The target is a stress-response A/B barrel domain-containing protein from Actinomycetes.

Target sequence: MIFHINRLTPKANLGDEQVEACLDLLREVGETCPAVKSYVVGPHPVEGFAYGAVFVIEDLDGYYEYLNHPAHLRLELEGIGLLARFEAFDLTDSDDPEIKAKIEQVQARHFAEHPEIAALVAQAASFTRPGGEG

Starting minibinder sequence: SLKEMKKILEELEETLEKIKEELINAKSAKDVDEKLFEEAEKLYKKAKKESEELGDEVSDDLYERYKTARTTLKGYEATYYMFFKN

The two are predicted to dock like this:
């Protein structure tokens, strides 16, 4: 299992409806992507972030399907510019010593196939770690 | 000339396809040839210069090809930076 975790804070100038629409982009991924087995989207009142999401994904093939799902592409294209802060990371119960590198290779492949999204991420100047994406 | 801009864009697009293939298959920075990025940047600068000199002579279709190549190069550079340079 791969637990894909997002932590985010919307830009301060957004109203409540715009913030809720941003969270609905995350919920649509969870509702429509078959590779997502379960999801949570909600408040994340930990220092530095306002909201969080968890997407439960079975394996690397499912992770690649999740990244390239139309709802996820829309989340990236419409959502990245709305964020003041964003962090993504993965938890896994895999004992594969190469699992981190394999996850990063799937992410790099996703951005190489969607260079317009990679360019948006770079312009946002908000990426906090390699391999983070929305 | 328009012929020169089209030629430059074809070469740039070919170089970008090579970069894409390396990024998709790379396991580490050493699997990605930085000289391909250097070549793509040179071709991009030449295409930009031709586009600026030709102005309105550049068709909408040719200008869209140029803009797509520009965005694609920036996206590949960002991907390389995010996953292989740091």
């Amino acid at each position: 299992m791969i637990f894909h975790i997002n932590r985010l804070t919307p830009k301060a100038n957004l109203g409540d409806e715009q913030v809720e629409a941003c969270l609905d982009l995350l919920r649509e991924v969870g509702e429509t992507c078959p590779a997502v087995k379960s999801y949570v989207v909600g408040p994340h009142p930990v220092e530095g972030f306002a909201y969080g999401a968890v997407f439960v994904i079975e394996d690397l093939d499912g992770y690649y399907e999740y990244l390239n799902h139309p709802a996820h592409l829309r989340l990236e294209l419409e959502g990245i510019g709305l964020l003041a802060r964003f962090e993504a990371f993965d938890l896994t119960d895999s004992d594969d010593p190469e699992i981190k590198a394999k996850i990063e290779q799937v992410q790099a492949r996703h951005f190489a196939e969607h260079p317009e999204i990679a360019a948006l991420v770079a312009q946002a100047a908000s990426f906090t770690r390699p391999g983070g994406e929305g | 000339s328009l012929k020169e801009m089209k030629k430059i864009l074809e070469e740039l697009e070919e170089t970008l396809e090579k970069i894409k293939e390396e990024l998709i298959n790379a396991k580490s920075a050493k699997d990605v040839d930085e000289k391909l990025f250097e070549e793509a940047e040179k071709l991009y600068k030449k295409a930009k210069k031709e586009s600026e000199e030709l102005g309105d002579e550049v068709s909408d279709d040719l200008y869209e090809r140029y803009k797509t190549a520009r965005t694609t190069l920036k996206g590949y550079e960002a991907t390389y930076y995010m996953f292989f340079k740091n």

Every structure and every verdict on binding here came from a prediction, and none was measured.

## Variant 1: G75W and M82W

Two tryptophans went into the binder's third helix, replacing Gly75, which grazed target Pro115, Ala118 and Ala119, and Met82, which lay against target Phe111. The variant scored far below the starting design, which remained the reference. It could not be placed on the target with confidence. The bulky indoles may have held the helix off the surface, though the damage could not be assigned to either alone.

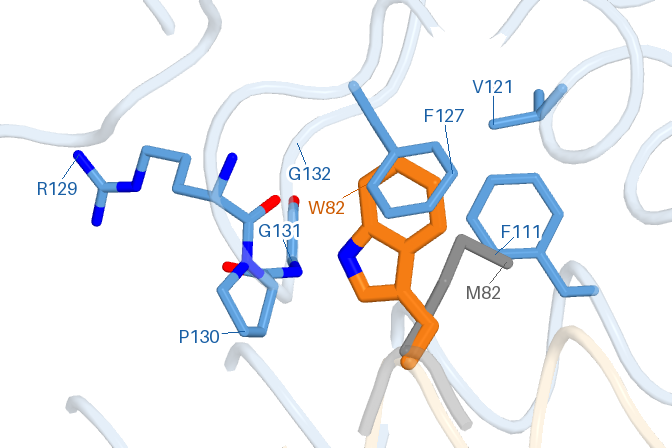
M82W laid onto the reference pose, with the old side chain gray, the new one orange, and target residues including Phe111, Val121 and Phe127 blue. These views use one predicted model apiece and draw its polar contacts as dashes; only those that persist from model to model count as bonds in the text.

## Variant 2: L23F and F84L

Binder Leu23, in the first helix, rested on target Ala112, while binder Phe84, in the third, rested on target Ala108. Exchanging their side chains brought a large predicted loss, and no reliable binding mode emerged. Both positions stayed hydrophobic, so shape probably mattered at one or both.

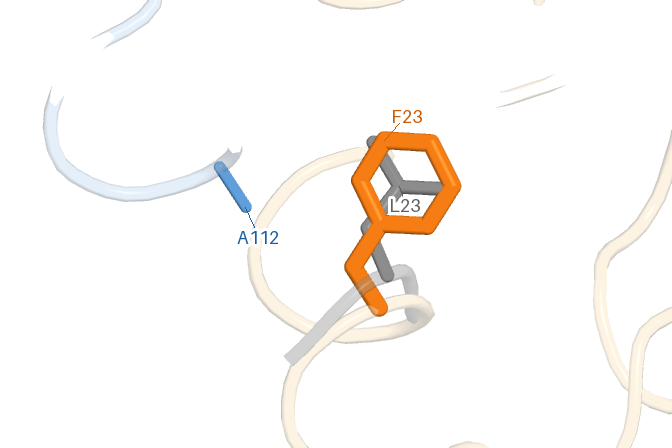
L23F overlaid on the reference pose, beside target Ala112.

## Variant 3: M82L

This time binder Met82, the neighbor of target Phe111, changed alone, to leucine. The swap was predicted to be very harmful, leaving the complex without a trustworthy arrangement. Leucine is similar in size but branched, and it may be unable to follow the face of the aromatic ring as the longer, more flexible methionine can.

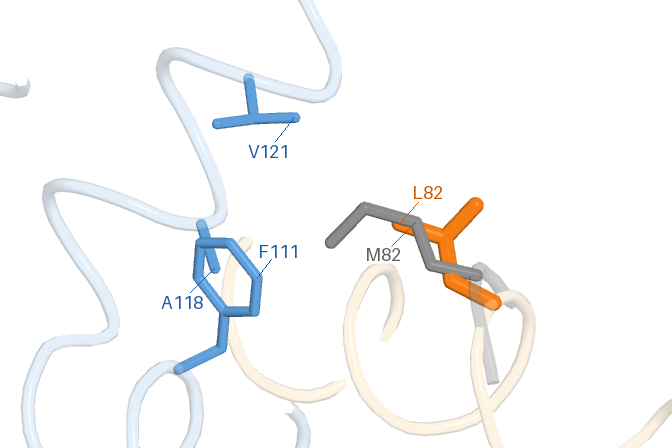
M82L with target Phe111, Ala118 and Val121.

## Variant 4: L23V and I24R

In the binder's first helix, Leu23, against target Ala112, became valine, and Ile24, against target Arg109, became arginine. Together the swaps were predicted to destabilize the complex severely, and the binder's position became uncertain. Valine has less reach and suits a helix less well, while the new arginine could repel Arg109. Either might have been responsible.

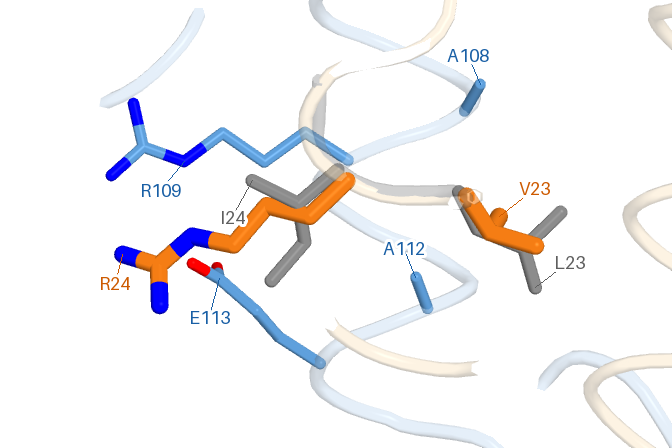
L23V and I24R laid onto the reference pose, with target Ala108, Arg109, Ala112 and Glu113.

## Variant 5: I24K and F83D

Lysine replaced binder Ile24 beside target Arg109, and aspartate replaced binder Phe83, whose ring covered target Gln107, Ala108 and Phe111. The predicted loss was large, with no convincing docked structure. Two hydrophobic contact residues had become charged, and burying either charge would presumably be costly.

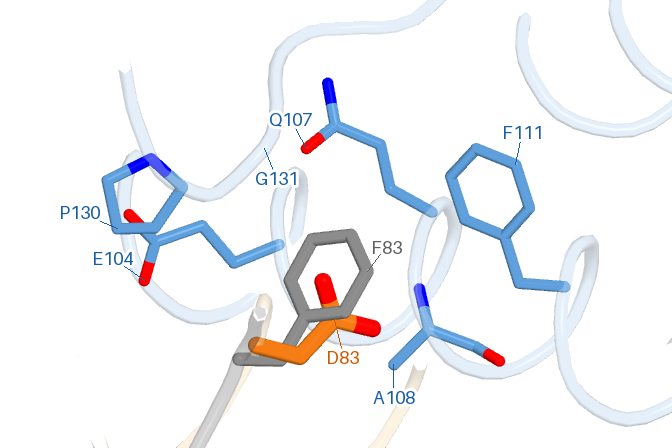
F83D overlaid on the reference pose, near target Glu104, Gln107, Ala108 and Phe111.

## Variant 6: L23Y and F84Y

Binder Leu23 and Phe84, which met target Ala112 and Ala108 respectively, both became tyrosine. This variant scored far below the reference and had no dependable placement. An alanine side chain offers a hydroxyl no hydrogen bond, so added polarity was one plausible cause, and extra bulk at position 23 another.

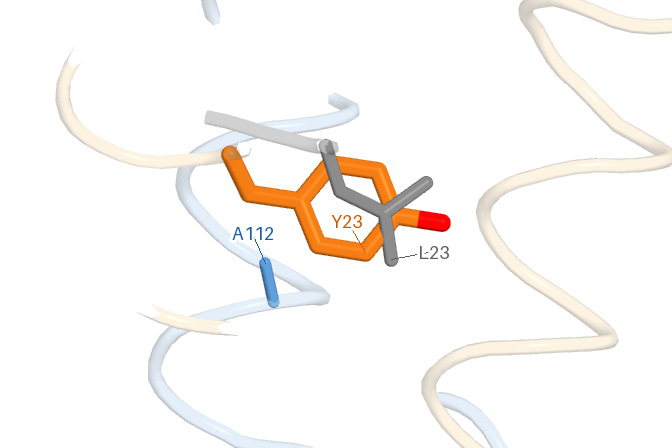
L23Y beside target Ala112.

## Variant 7: F83Q

A single swap put glutamine where binder Phe83 had spanned target Gln107, Ala108 and Phe111. It was predicted to destabilize the complex greatly, and the model was too uncertain to show new contacts. This isolated Phe83 as important, probably because a polar amide cannot replace a broad nonpolar ring over Ala108 and Phe111.

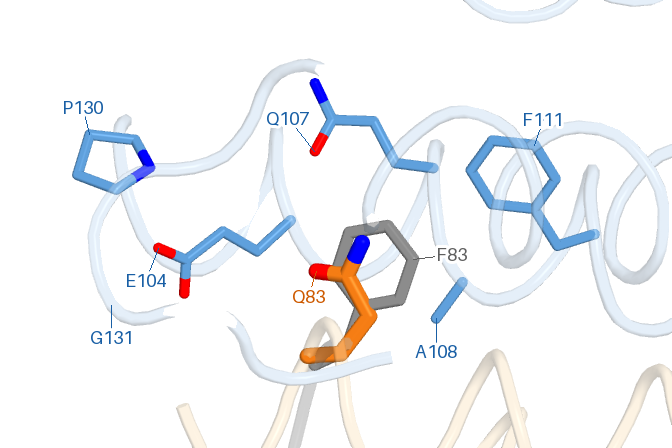
F83Q among target residues including Gln107, Ala108 and Phe111.

## Variant 8: L23N and G75A

Asparagine took the place of binder Leu23 on target Ala112, and binder Gly75, lightly touching target Pro115, Ala118 and Ala119, gained a methyl group. A large predicted loss followed, without a credible bound structure. Asparagine may have spoiled a nonpolar contact, or even a methyl may have crowded position 75.

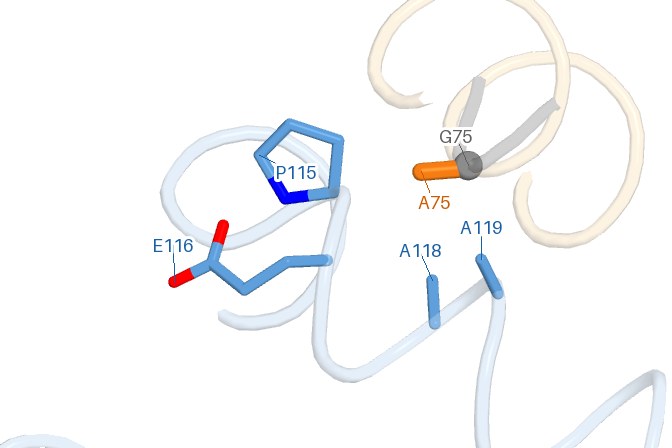
G75A laid onto the reference pose, with target Pro115, Glu116, Ala118 and Ala119.

## Variant 9: K74R and E77A

In the binder's third helix, Lys74, which just brushed target Ala119, became arginine, and Glu77, which had no consistent target contact, became alanine. The variant scored above the reference and replaced it, so both swaps were carried forward. Arg74 still only brushed Ala119, and Ala77 found no partner, so the contacts did not explain the predicted gain. Alanine might have steadied the helix, but neither swap was tested alone.

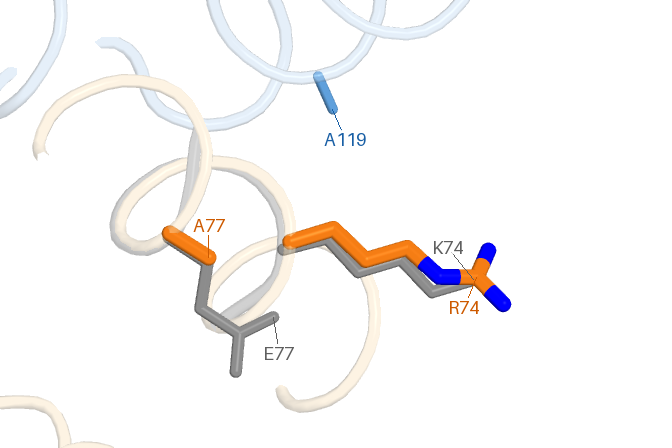
K74R and E77A with target Ala119.

## Variant 10: Y44F

Tyr44, in the binder's second helix, made no lasting contact with the target. Removing its hydroxyl was predicted to be harmless but of no real benefit, and the swap was not kept. Phe44 likewise stayed out of the interface, which probably explains the indifference.

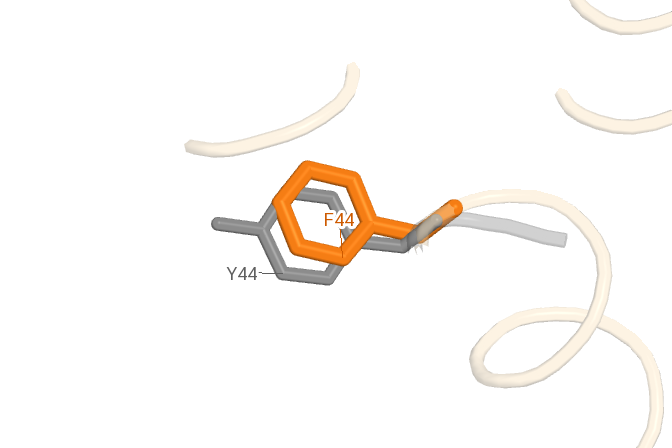
Y44F, with no target residue close enough to draw.

## Variant 11: Y76H

Histidine replaced Tyr76, which leaned from the binder's third helix onto target Ala112 and Pro115. The swap was predicted to be helpful, and this variant became the reference. In this model His76 retained the Pro115 contact but not the one with Ala112, while binder Ile24 gained a contact with target Glu113. The smaller ring may have let the first helix settle more comfortably against the target.

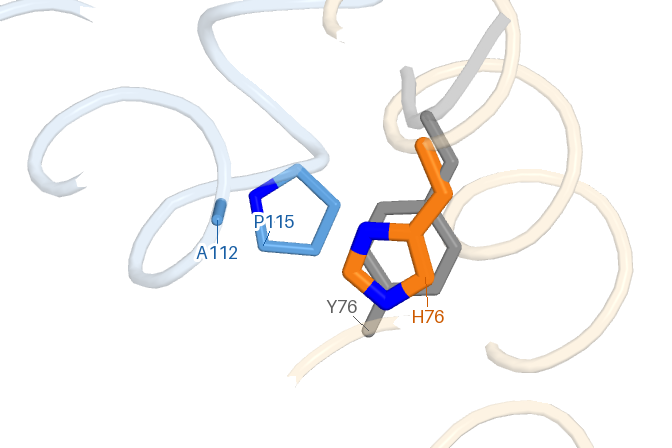
Y76H with target Ala112 and Pro115.

## Variant 12: I24Y

Binder Ile24, now touching both Arg109 and Glu113 of the target, became tyrosine. The result scored far below the reference, and its docking was unreliable. A compact aliphatic group probably fits against the carbon stems of these charged residues better than a long, polar-tipped one. That would also agree with the arginine and lysine variants, although each carried a second swap.

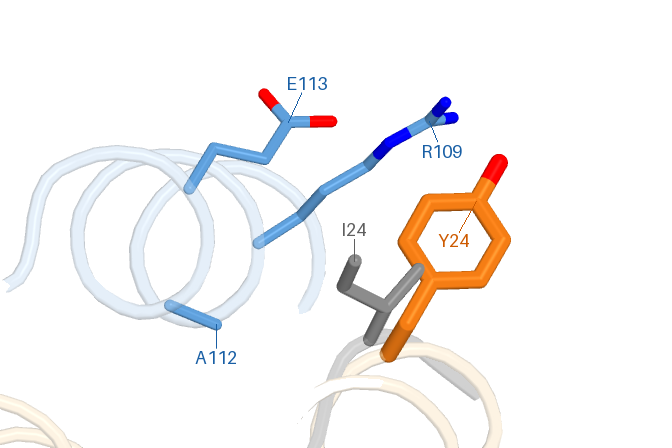
I24Y overlaid on the reference pose, with target Arg109, Ala112 and Glu113.

## Variant 13: F83M

In the reference, binder Phe83 reached target Glu104 as well as Gln107, Ala108 and Phe111. Methionine in its place was predicted to be very harmful, and no well-defined complex resulted. Hydrophobicity alone was apparently insufficient, which suggests that this patch favors the flat, rigid phenyl ring.

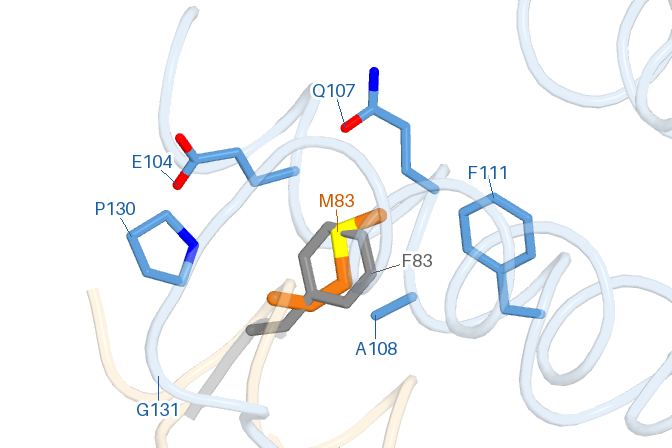
F83M near target Glu104, Gln107, Ala108 and Phe111.

## Variant 14: F83W and N86E

Binder Phe83, on that same patch, grew to tryptophan, and the binder's terminal Asn86, which skimmed target Arg129, became glutamate. The pair produced a large predicted loss. With the binder's placement in doubt, there was no evidence for a salt bridge to Arg129. The indole may have been too large for the site, though the glutamate could also have contributed.

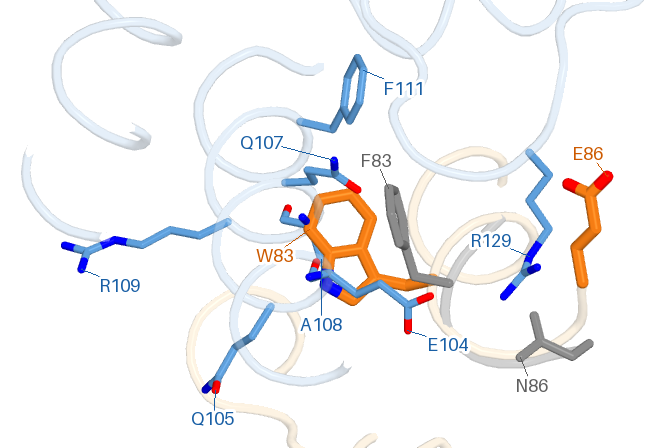
F83W and N86E laid onto the reference pose, with target residues including Gln107, Ala108, Phe111 and Arg129.

## Variant 15: R74D

Binder Arg74, in marginal contact with target Ala119, became aspartate, reversing its charge. This was predicted to stabilize the complex greatly, and the variant became the reference. Asp74 had the same marginal contact, so direct packing did not account for the change. Nor was attraction to the target an obvious answer, since this stretch carries Glu113 and Glu116. An effect on the binder's own charge balance or conformation was possible, but speculative.

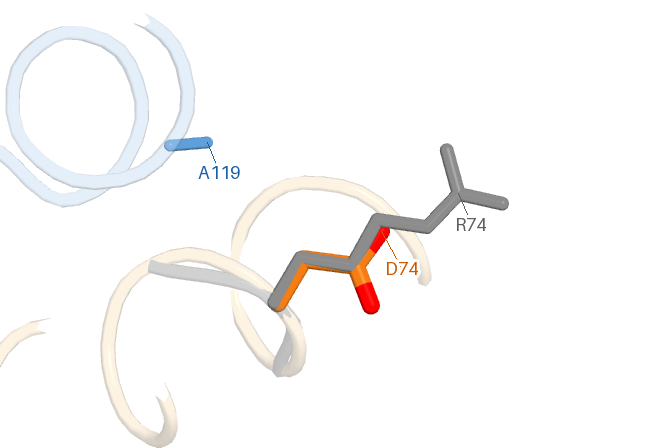
R74D beside target Ala119.

## Variant 16: D74W and F83T

Tryptophan replaced binder Asp74 at the edge of target Ala119, and threonine replaced binder Phe83 over target Gln107, Ala108 and Phe111. The variant scored far below the reference. Trp74 made no persistent contact, and Thr83 held only Ala108. Elsewhere, binder Lys20 picked up target Ala112 and binder Met82 picked up target Ala118 and Val121, but these additions did not compensate. Losing the ring was a likely cause, given the other position 83 variants, and losing the aspartate may have added to it.

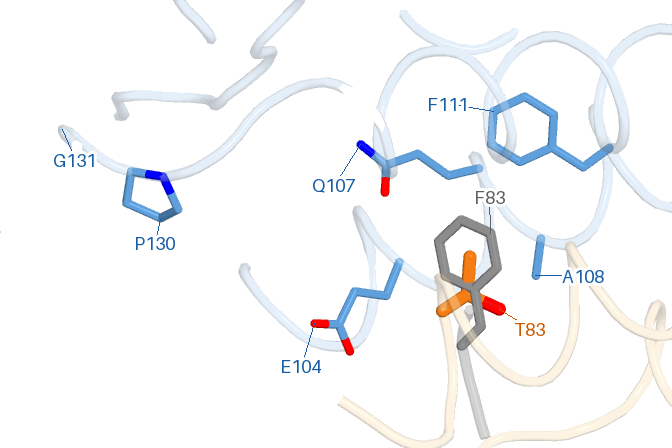
F83T with target residues including Gln107, Ala108 and Phe111.

## Variant 17: A78K

Ala78, in the binder's third helix, sat against target Ala118 and was lengthened to lysine. The variant scored about level with the reference and was not carried forward. Lys78 kept Ala118 and extended to target Val121 and Ala122. The added packing may have been offset by the cost of restraining a flexible, charged side chain on a nonpolar surface.

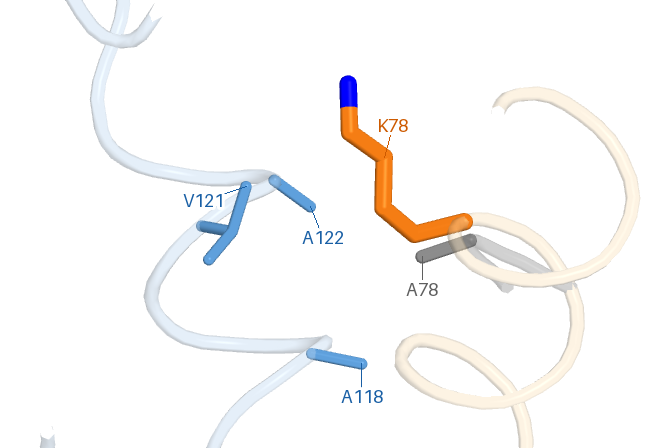
A78K with target Ala118, Val121 and Ala122.

## Variant 18: G75Q

Binder Gly75, with its faint contacts to target Pro115, Ala118 and Ala119, was changed on its own to glutamine. The predicted loss was large, and the binder no longer docked convincingly. Glycine probably allows the two helices to approach closely by leaving this space empty, a reading consistent with the paired swaps that placed tryptophan or alanine here.

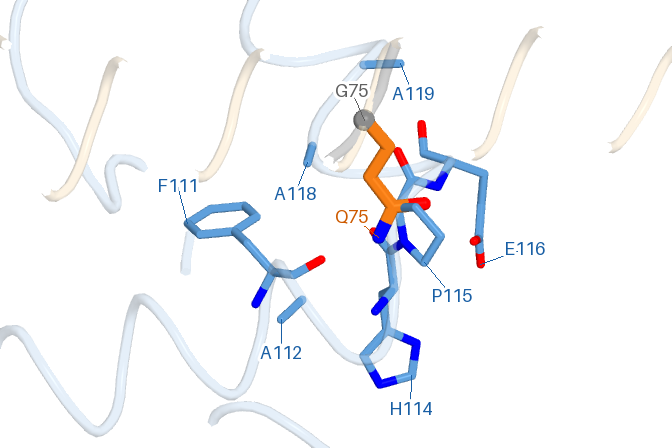
G75Q overlaid on the reference pose, among target residues including Pro115, Ala118 and Ala119.

## Variant 19: A26L and F84M

Ala26, in a binder loop that just reached target Gln105, became leucine, and binder Phe84, on target Ala108, became methionine. The combination was predicted to be harmful, though less so than the earlier losses, and the reference stood. Leu26 only grazed Gln105 and Ala108, while Met84 had no stable contact. The leucine's light touch probably could not make up for the missing ring, although the two effects were not separated.

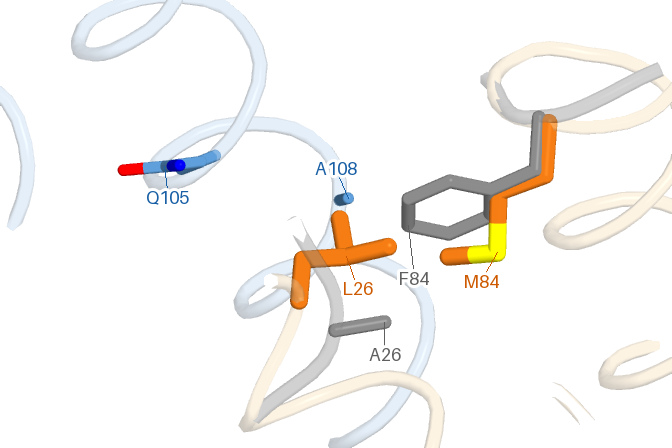
A26L and F84M with target Gln105 and Ala108.

## The final design

The best design was variant 15, which differed from the start by K74D, Y76H and E77A. It scored far above the starting design, and its interface was predicted with confidence. In the final model, binder His76 touched both Ala112 and Pro115 of the target, and binder Ile24 rested on target Arg109 alone, so the contact shifts seen in variant 11 did not persist.

Final sequence: SLKEMKKILEELEETLEKIKEELINAKSAKDVDEKLFEEAEKLYKKAKKESEELGDEVSDDLYERYKTARTTLDGHAATYYMFFKN

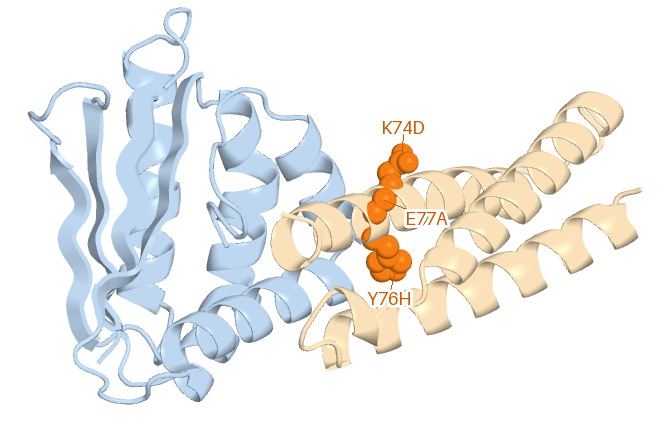
The whole final complex, with the target pale blue, the binder pale orange, and side chains that differ from the start as orange spheres.

## What this target wants

The predictions favor a close, largely nonpolar fit to the target's helical surface from Gln107 to Ala119. On the binder's third helix, the clearest preferences are phenylalanine at 83 over target Gln107, Ala108 and Phe111, methionine at 82 against Phe111, and glycine at 75 opposite Pro115, Ala118 and Ala119. On the first helix, they favor a compact isoleucine at 24 beside target Arg109. Binder Leu23 and Phe84, each covering a target alanine, also look worth keeping, although they were changed only in pairs. Binder Lys20, Thr71, Thr72 and Thr79 contribute contacts but were never varied.

The predicted gains lay around this core: histidine at 76, aspartate at 74 and possibly alanine at 77. Lysine at 78 and phenylalanine at 44 were tolerated without benefit. The predictions argue against adding a side chain at 75, putting polar or charged groups in place of the core hydrophobic residues, or assuming that one hydrophobic shape can stand in for another at 82 and 83.